Designing an antibody against Vairimorpha vacuolar ATP synthase subunit F

The target is vacuolar ATP synthase subunit F from Vairimorpha: MDYKTHNSVGILGDEDTINGFMISGIQLDTKNPNLIQVTYNTPEEDLKKMFTKLILRKDLALILVCDFVYEKILEEIKKYDGLIPSIIEIPSKIKCEH

The starting antibody Fv, numbered sequentially along each of VH and VL, is: VH: EVQLVESGGGLVQPGGSLRLSCAASGFTGDIIIDHWVRQAPGKGLEWVASINTLVSLTSYADSVKGRFTISADTSKNTAYLQMNSLRAEDTAVYYCARQVLSRGDGPEIDEDRYWGQGTLVTVSS VL: DIQMTQSPSSLSASVGDRVTITCRASQSDIFLDAAWYQQKPGKAPKLLIYSTDNLQSGVPSRFSGSRSGTDFTLTISSLQPEDFATYYCQQEYLGFPGTFGQGTKVELK

This is the structural model for those sequences.
């Protein structure tokens, strides 16, 4: 049990969402990216790999997952049985017309 | 203590099928990704397929897509490679490899990789 | 798939030499890493380096990995008799292994 490590936030989301959280004070770890920018065109395979990497980090308390990503990896999120990091769905401002 | 044992190799005619097994022992409590890697006689290593059952992800090399299927039975701690429509160019030693991911310090992810000793598949008339 | 082009295909060296082997990726990506393996005839590959520069437990410190742009490099600082073997790089993407380079045979001069 390592309580000192669960003090950061991970994000799987679009550029605007990530920029919004960075403006609010969440910092990008460039060596070990906690804020991962994706698009509607990001392959589902890659989303699953990104999710796998984030849930293994002891430094994350939360992982914020934009709604368009969340729906694509919903079954994987349901299989996740950890209490920390917590997985939270958030709305995105992305409008995908196609 | 940690061991991977391949089985199921042998001689098969072109167009035939084989099922390879990779039985693992001595592993505990981590995220497991199983891989198949092959090596044709006198040639280099070629990645064939991978499976991550935690996120229901399978991946295949282009050379085997549609013909090979990787699967896993977590209750038996065993991965499988079903090989159909075999061709002469599939002749190789087939290794299973296991990637074990564990939580490290802070943002770090610890990794170990283990290899079996290989099983020979020969596709010949 | 991101292709890994490994060079040289072979080299001759003496015990004590510094040996450098390069793997060039066909694309740049922040999630791209490389692993390095040693293989001796009749044996399974042995992992030396994972995630570009992490030395696997039990591997001598004369082995090291690095990256510059799309070039991933394995260095043996002082070649030992047991280091004559074939070396392979393997692409890693988001920590997941993928395609291999073509291999480099290191031979005694």
């Amino acid at each position: 049990m390592d309580y000192k490590t669960h003090n950061s936030v991970g994000i799987l989301g679009d550029e605007d969402t990530i920029n919004g959280f960075m403006i609010s004070g969440i910092q990008l770890d460039t060596k070990n990216p906690n804020l991962i920018q994706v698009t509607y065109n990001t392959p589902e395979e890659d989303l699953k790999k990104m999710f796998t990497k984030l849930i293994l980090r002891k430094d994350l308390a939360l992982i914020l997952v934009c709604d368009f990503v969340y729906e694509k990896i919903l079954e994987e999120i349901k299989k996740y049985d950890g209490l920390i990091p917590s997985i939270i769905e958030i709305p995105s401002k992305i409008k995908c017309e196609h | 203590e940690v061991q991977l044992v391949e089985s199921g190799g042998g001689l098969v005619q072109p167009g035939g099928s084989l099922r390879l097994s990779c039985a693992a022992s001595g592993f505990t409590g981590d995220i497991i990704i199983d891989h198949w890697v092959r090596q044709a006689p006198g040639k280099g290593l070629e990645w064939v397929a991978s499976i991550n059952t935690l996120v229901s992800l399978t991946s295949y090399a282009d050379s085997v897509k549609g013909r090979f299927t990787i699967s896993a039975d977590t209750s038996k701690n065993t991965a499988y490679l079903q090989m159909n429509s075999l061709r002469a160019e599939d002749t190789a030693v087939y290794y299973c490899a296991r990637q074990v991911l564990s939580r490290g310090d802070g943002p770090e992810i610890d990794e170990d990789r283990y290899w079996g000793q290989g099983t020979l598949v020969t596709v010949s008339s | 798939d991101i292709q890994m082009t490994q060079s040289p295909s072979s080299l001759s060296a003496s015990v004590g030499d510094r040996v450098t082997i390069t793997c060039r990726a066909s694309q740049s990506d922040i999630f791209l890493d490389a692993a390095w393996y040693q293989q001796k005839p009749g044996k399974a590959p042995k992992l030396l380096i994972y995630s570009t520069d992490n030395l696997q437990s039990g591997v001598p410190s004369r082995f090291s990995g690095s990256r510059s742009g799309t070039d991933f490099t394995l260095t043996i600082s002082s070649l030992q008799p047991e280091d004559f073997a074939t070396y392979y790089c393997q692409q890693e993407y988001l920590g997941f292994p993928g395609t291999f380079g073509q291999g480099t045979k290191v031979e005694l001069k």

The structures and binding effects described here, however plausible, are computed predictions and have not been measured.

VH Ile31 rests on target Thr52 and Leu56, and VL Leu94 on target Asp46, Lys49 and Met50. Does VH Ile31Ser/VL Leu94Phe undermine the starting design? No, predicted binding keeps pace. Serine only grazes the old partners, while phenylalanine meets target Ile36, Met50 and Lys53, with a backbone hydrogen bond to Lys53. A loss and a gain may cancel, or neither may matter much. The starting design remains the incumbent, the best so far, on which each variant is built.

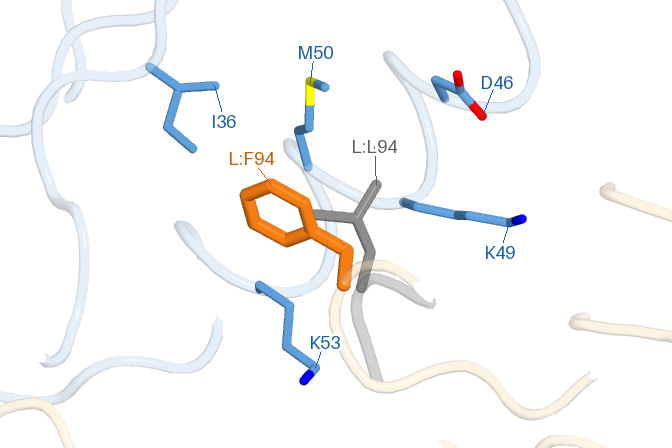
VL Leu94Phe, with the old side chain gray, the new one orange, and target Ile36, Met50 and Lys53 among the blue residues. Each close-up shows one of several predicted models, with close polar atoms joined by dashes; the description keeps to bonds found in a majority of the models.

VH Arg103 hydrogen-bonds to the backbone of target Leu56 and Arg57 and lies against Leu56 and Lys58, while VH Gly104 just brushes that lysine. Is VH Arg103Tyr/Gly104Arg worth making? Probably not, as binding is predicted to fall. Tyrosine keeps the packing without the hydrogen bonds, the new arginine adds little, and VH Gly106 loses its bond to target Asp59. Poorer anchoring of this loop, CDR-H3, is a likely cause, though neither substitution is tested alone.

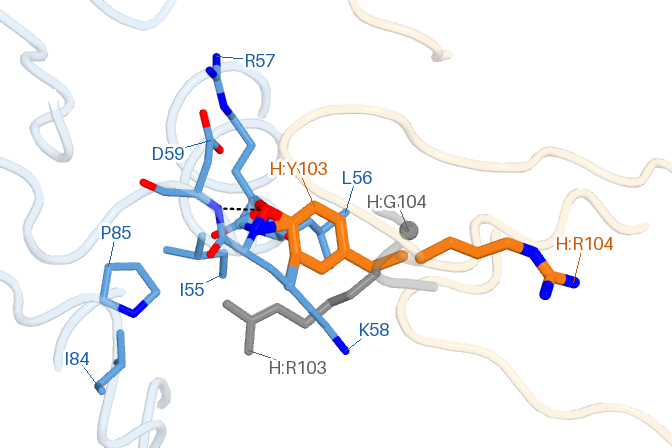
VH Arg103Tyr/Gly104Arg beside target Leu56, Arg57, Lys58 and Asp59.

VH Ile109 sits against target Lys53 and Leu56, and VL Leu94 against target Asp46, Lys49 and Met50. What is the verdict on VH Ile109Glu/VL Leu94Asp? Strongly unfavourable, with far weaker predicted binding. The complex cannot be placed reliably, so the new contacts are unknown. Despite the nearby lysines, burying two carboxylates where hydrocarbon used to fit probably costs too much in lost hydration.

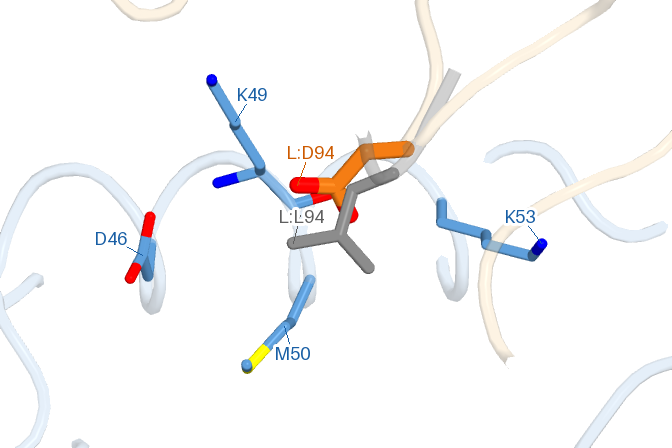
VL Leu94Asp with target Asp46, Lys49, Met50 and Lys53.

VH Ile31 contacts target Thr52 and Leu56, and VL Phe31 covers target Ile36 and Met50. If VH Ile31Thr/VL Phe31His were adopted, would it be worth keeping? Not especially, since modelled binding hardly changes. Both of the more polar replacements make only glancing contact, which suggests that the original packing at these sites contributes modestly.

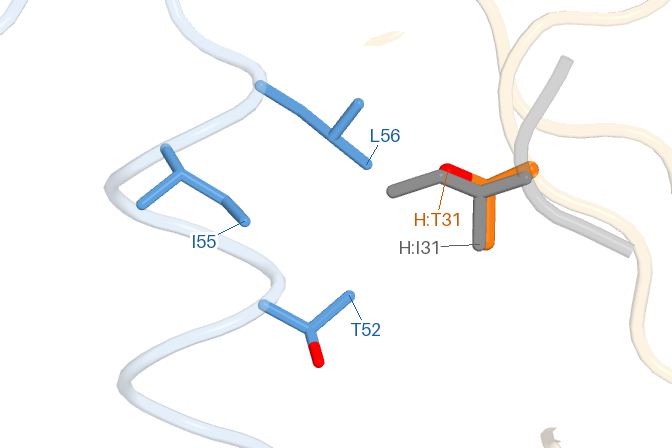
VH Ile31Thr near target Thr52, Ile55 and Leu56.

VH Val55 touches target Lys48 and Glu76, with a backbone hydrogen bond to the lysine, and VH Ile109 touches target Lys53 and Leu56. Does VH Val55Ile/Ile109Phe undermine the incumbent? Yes, it is predicted to. The bond to target Lys48 and the VH 109 contact with target Lys53 disappear, as does the bond from VH Gly106 to target Asp59. One or both larger side chains may displace the loops, and a new salt bridge from VH Asp105 to target Lys58 does not compensate.

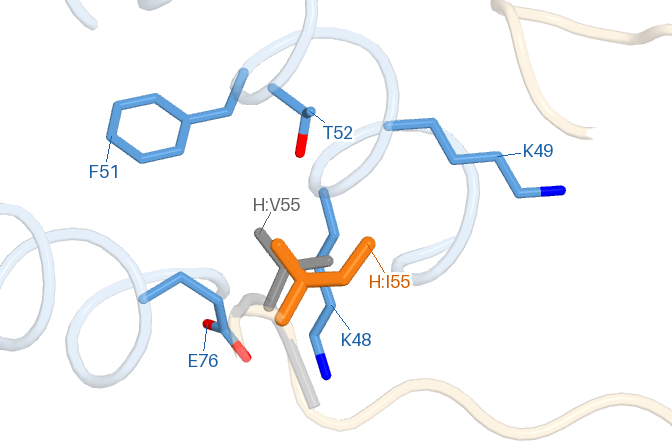
VH Val55Ile beside target Lys48, Thr52 and Glu76.

VH Leu101 leans on target Leu56. Is VH Leu101Asn worthwhile? Not for binding, where no real change is expected. Asparagine still reaches that leucine, so a hydrophobic side chain seems optional here. A few contacts lapse elsewhere, including the hydrogen bond from VH Val55 to target Lys48, which therefore looks dispensable.

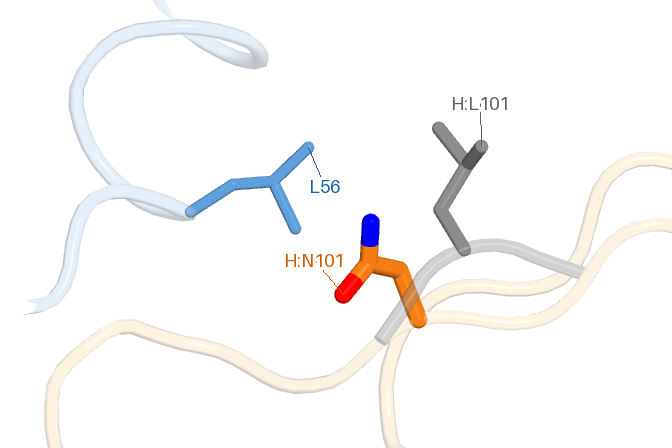
VH Leu101Asn next to target Leu56.

VL Tyr93 only skims target Asp46 and Lys49. How does VL Tyr93Asn fare? The result is neutral, with computed binding about the same. Asparagine hydrogen-bonds to target Asp46, but such a bond may do little more than replace one with water.

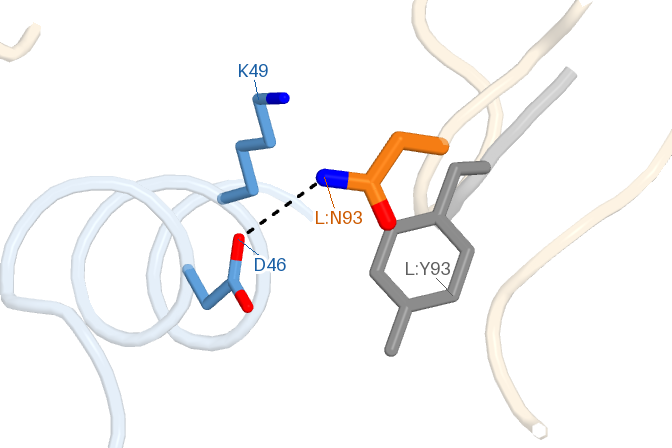
VL Tyr93Asn with target Asp46 and Lys49.

VH Pro107 nestles against target Asn32 and Asp59. Would VH Pro107Leu be worth keeping? No, predicted binding declines. Leucine lies instead against target Lys4 and Thr5, and neighbouring VH Gly106 loses both backbone bonds to target Lys58 and Asp59. Proline's ring restricts the backbone and probably holds the loop in a shape that allows this pairing.

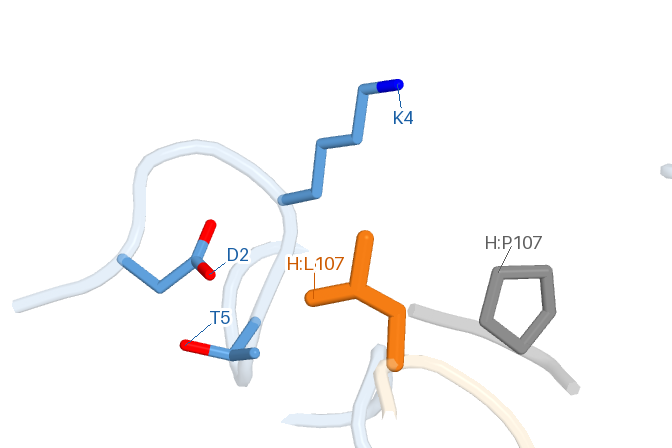
VH Pro107Leu, with the old binder laid onto the new pose, near target Asp2, Lys4 and Thr5.

VH Leu57 spans target Glu45 and Lys49, while VH Leu101 meets target Leu56. Does VH Leu57Val/Leu101Ile weaken what the incumbent does well? Yes, modelled binding drops. Valine contacts target Lys48 instead, isoleucine scarcely reaches target Leu56, and VH Val55 loses its hold on target Lys48. Both replacements branch close to the backbone and may fit less well than leucine, though their effects cannot be separated.

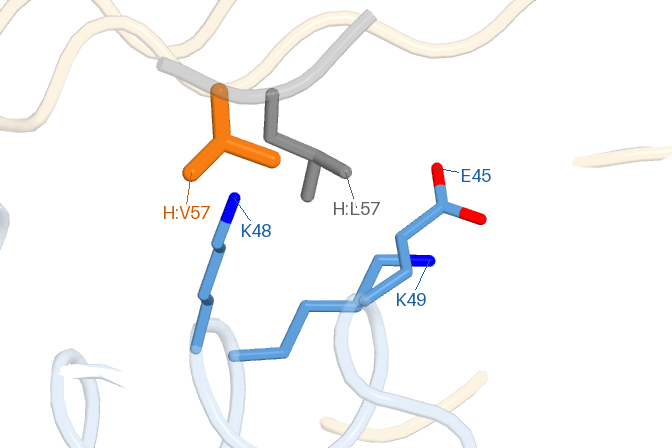
VH Leu57Val beside target Glu45, Lys48 and Lys49.

VH Leu54 makes faint contact with target Lys79, and VL Phe31 lies on target Ile36 and Met50. Is VH Leu54Phe/VL Phe31Trp worth a try? Probably, yes, as a gain in binding is predicted. Phenylalanine reaches target Ile55 and makes a backbone hydrogen bond to Lys79, while tryptophan covers target Pro33 and Ile36. The larger aromatic groups plausibly bury more nonpolar surface, but neither can take sole credit. This variant becomes the incumbent.

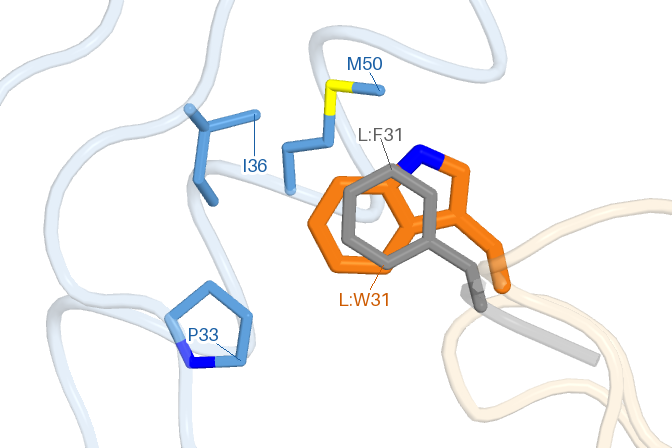
VL Phe31Trp with target Pro33, Ile36 and Met50.

VH Pro107 still rests on target Asn32 and Asp59. What is the verdict on VH Pro107Thr? Unfavourable, with weaker binding expected. Threonine hydrogen-bonds to target Asn32 and touches Arg57, yet that is not enough. With both a nonpolar and a polar replacement falling short, proline's shape and rigidity seem to be what counts.

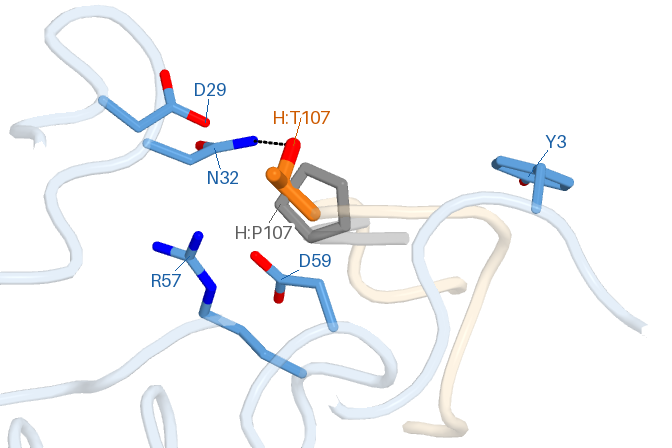
VH Pro107Thr among target Asn32, Arg57 and Asp59.

VH Asp105 has no lasting contact with the target. If VH Asp105Ser were adopted, would it earn its place? Not especially, as predicted binding stays level. Serine finds no steady partner either, and VH Arg103 merely trades a bond to the backbone of target Ile55 for one to Arg57. The acidic group appears to matter little.

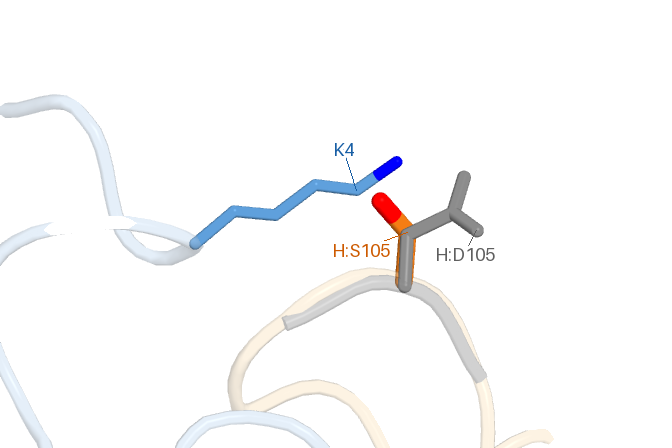
VH Asp105Ser with target Lys4.

VH Thr53 makes a backbone hydrogen bond to target Lys79, and VL Phe96 lies along target Lys49. Does VH Thr53Val/VL Phe96Leu undermine the incumbent? Yes, computed binding weakens. Valine loses the bond and hardly meets target Lys79, while leucine stays on target Lys49. The missing bond, the loss of the broad aromatic face, or both could be responsible.

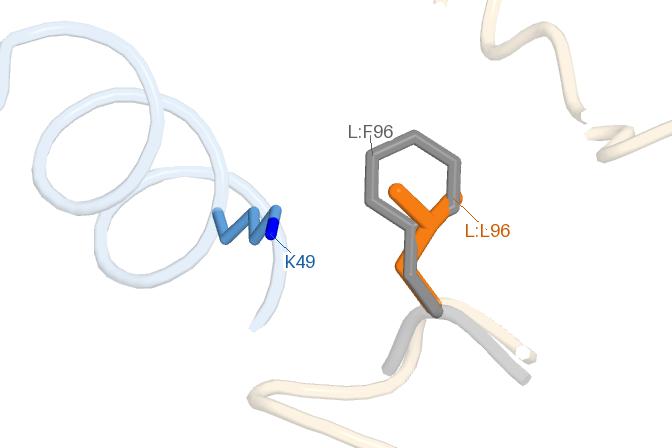
VL Phe96Leu beside target Lys49.

VH Asn52, in CDR-H2, has no steady partner on the target. Is VH Asn52Ala worth it? Probably, yes, since binding is predicted to improve. Alanine makes no steady contact either, but VH Phe54 now presses on target Lys79 and VL Trp31 on target Lys53. A smaller side chain may let the nearby loops settle closer. The substitution joins the incumbent.

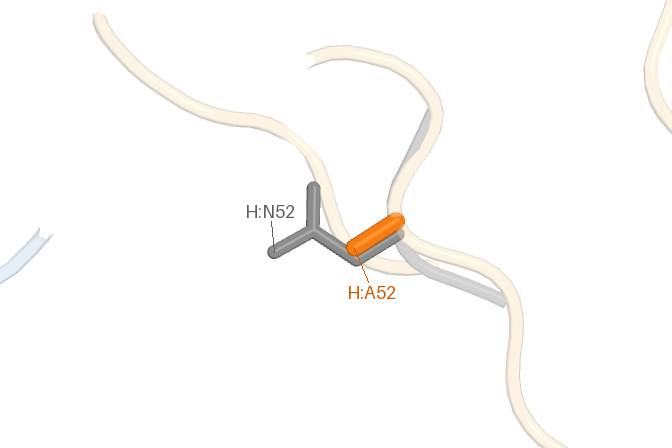
VH Asn52Ala, with no target residue close enough to draw.

VH Glu111, in CDR-H3, makes no persistent contact with the target. How does VH Glu111Asp turn out? Favourably, with stronger predicted binding. Aspartate also stays clear of the target, so the contacts do not explain the gain, and an effect on loop shape is only a guess. This substitution is carried forward too.

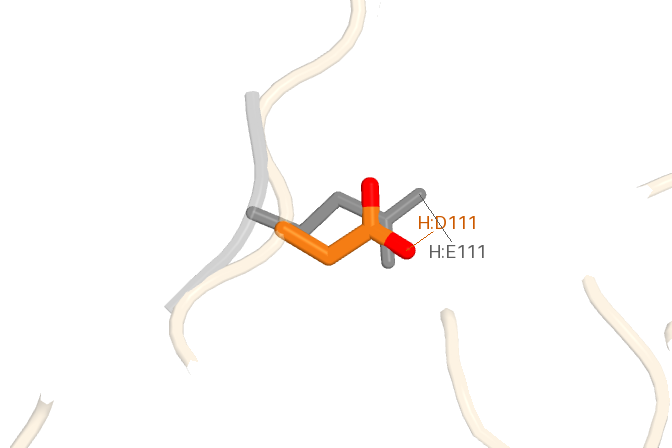
VH Glu111Asp, with no target residue within drawing range.

VH Ser56 hydrogen-bonds to target Lys79. Would VH Ser56Asn be worth keeping? Not particularly, because modelled binding barely moves. Asparagine only brushes target Lys48 and Lys79, and VH Phe54 loses contact with target Tyr80. The serine's bond appears not to be essential.

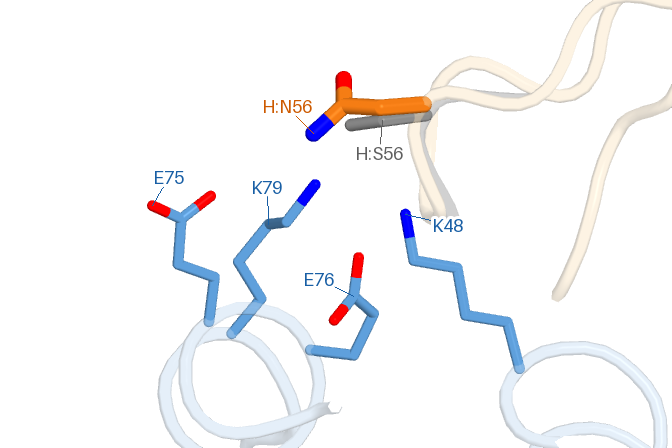
VH Ser56Asn near target Lys48, Glu76 and Lys79.

VH Ser102 lightly touches target Leu56. Does VH Ser102Thr set the incumbent back? No, it is predicted to keep pace. Threonine has no steady contact, and so slight a touch was probably worth little. The incumbent stands.

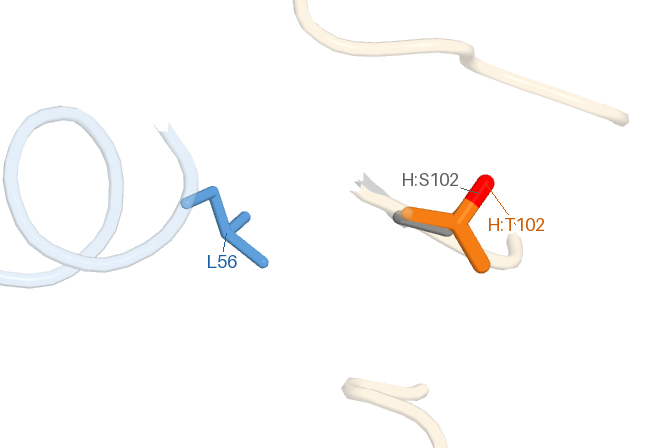
VH Ser102Thr with target Leu56.

The best design overall carries VH Asn52Ala/Leu54Phe/Glu111Asp and VL Phe31Trp, and is predicted to bind far better than the start. Its sequence is: VH: EVQLVESGGGLVQPGGSLRLSCAASGFTGDIIIDHWVRQAPGKGLEWVASIATFVSLTSYADSVKGRFTISADTSKNTAYLQMNSLRAEDTAVYYCARQVLSRGDGPEIDDDRYWGQGTLVTVSS VL: DIQMTQSPSSLSASVGDRVTITCRASQSDIWLDAAWYQQKPGKAPKLLIYSTDNLQSGVPSRFSGSRSGTDFTLTISSLQPEDFATYYCQQEYLGFPGTFGQGTKVELK

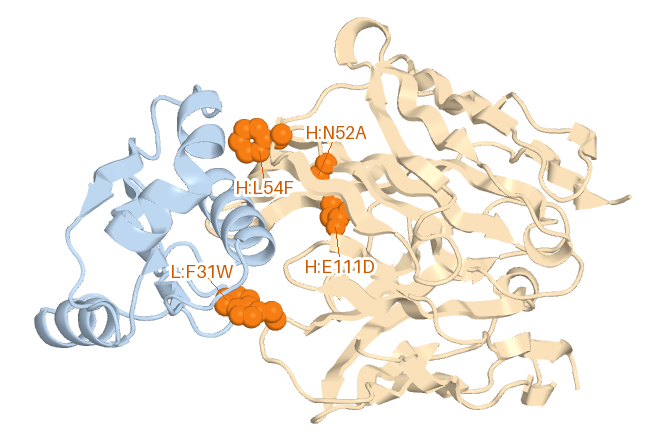
The final complex, with the target pale blue, the binder pale orange and the side chains that differ from the start as orange spheres.

The predictions favour a binder that covers the target's helical stretch from Glu45 to Leu56 with nonpolar side chains, despite its many charges. Leucine suits VH 57, isoleucine VH 109, phenylalanine VL 96, and leucine or perhaps phenylalanine VL 94. On the flanks, they favour a pair of large aromatics: VH Phe54 against target Ile55, Lys79 and Tyr80, and VL Trp31 against target Pro33, Ile36 and Met50.

They also favour hydrogen bonds involving the backbone, with VH Arg103 reaching the target's main chain, VH Gly106 pairing with target Lys58 and Asp59 beside a rigid VH Pro107, and VH Thr53 bonding to target Lys79. Away from direct contact, the shorter VH Ala52 and Asp111 are preferred, while VH 31, 56, 102 and 105 and VL 93 tolerate the small polar residues tried, as VH 101 does asparagine. The predictions argue against replacing VH Pro107, loosening the backbone bonds of CDR-H3, treating similar hydrophobic residues as interchangeable and, above all, placing acids together at VH 109 and VL 94.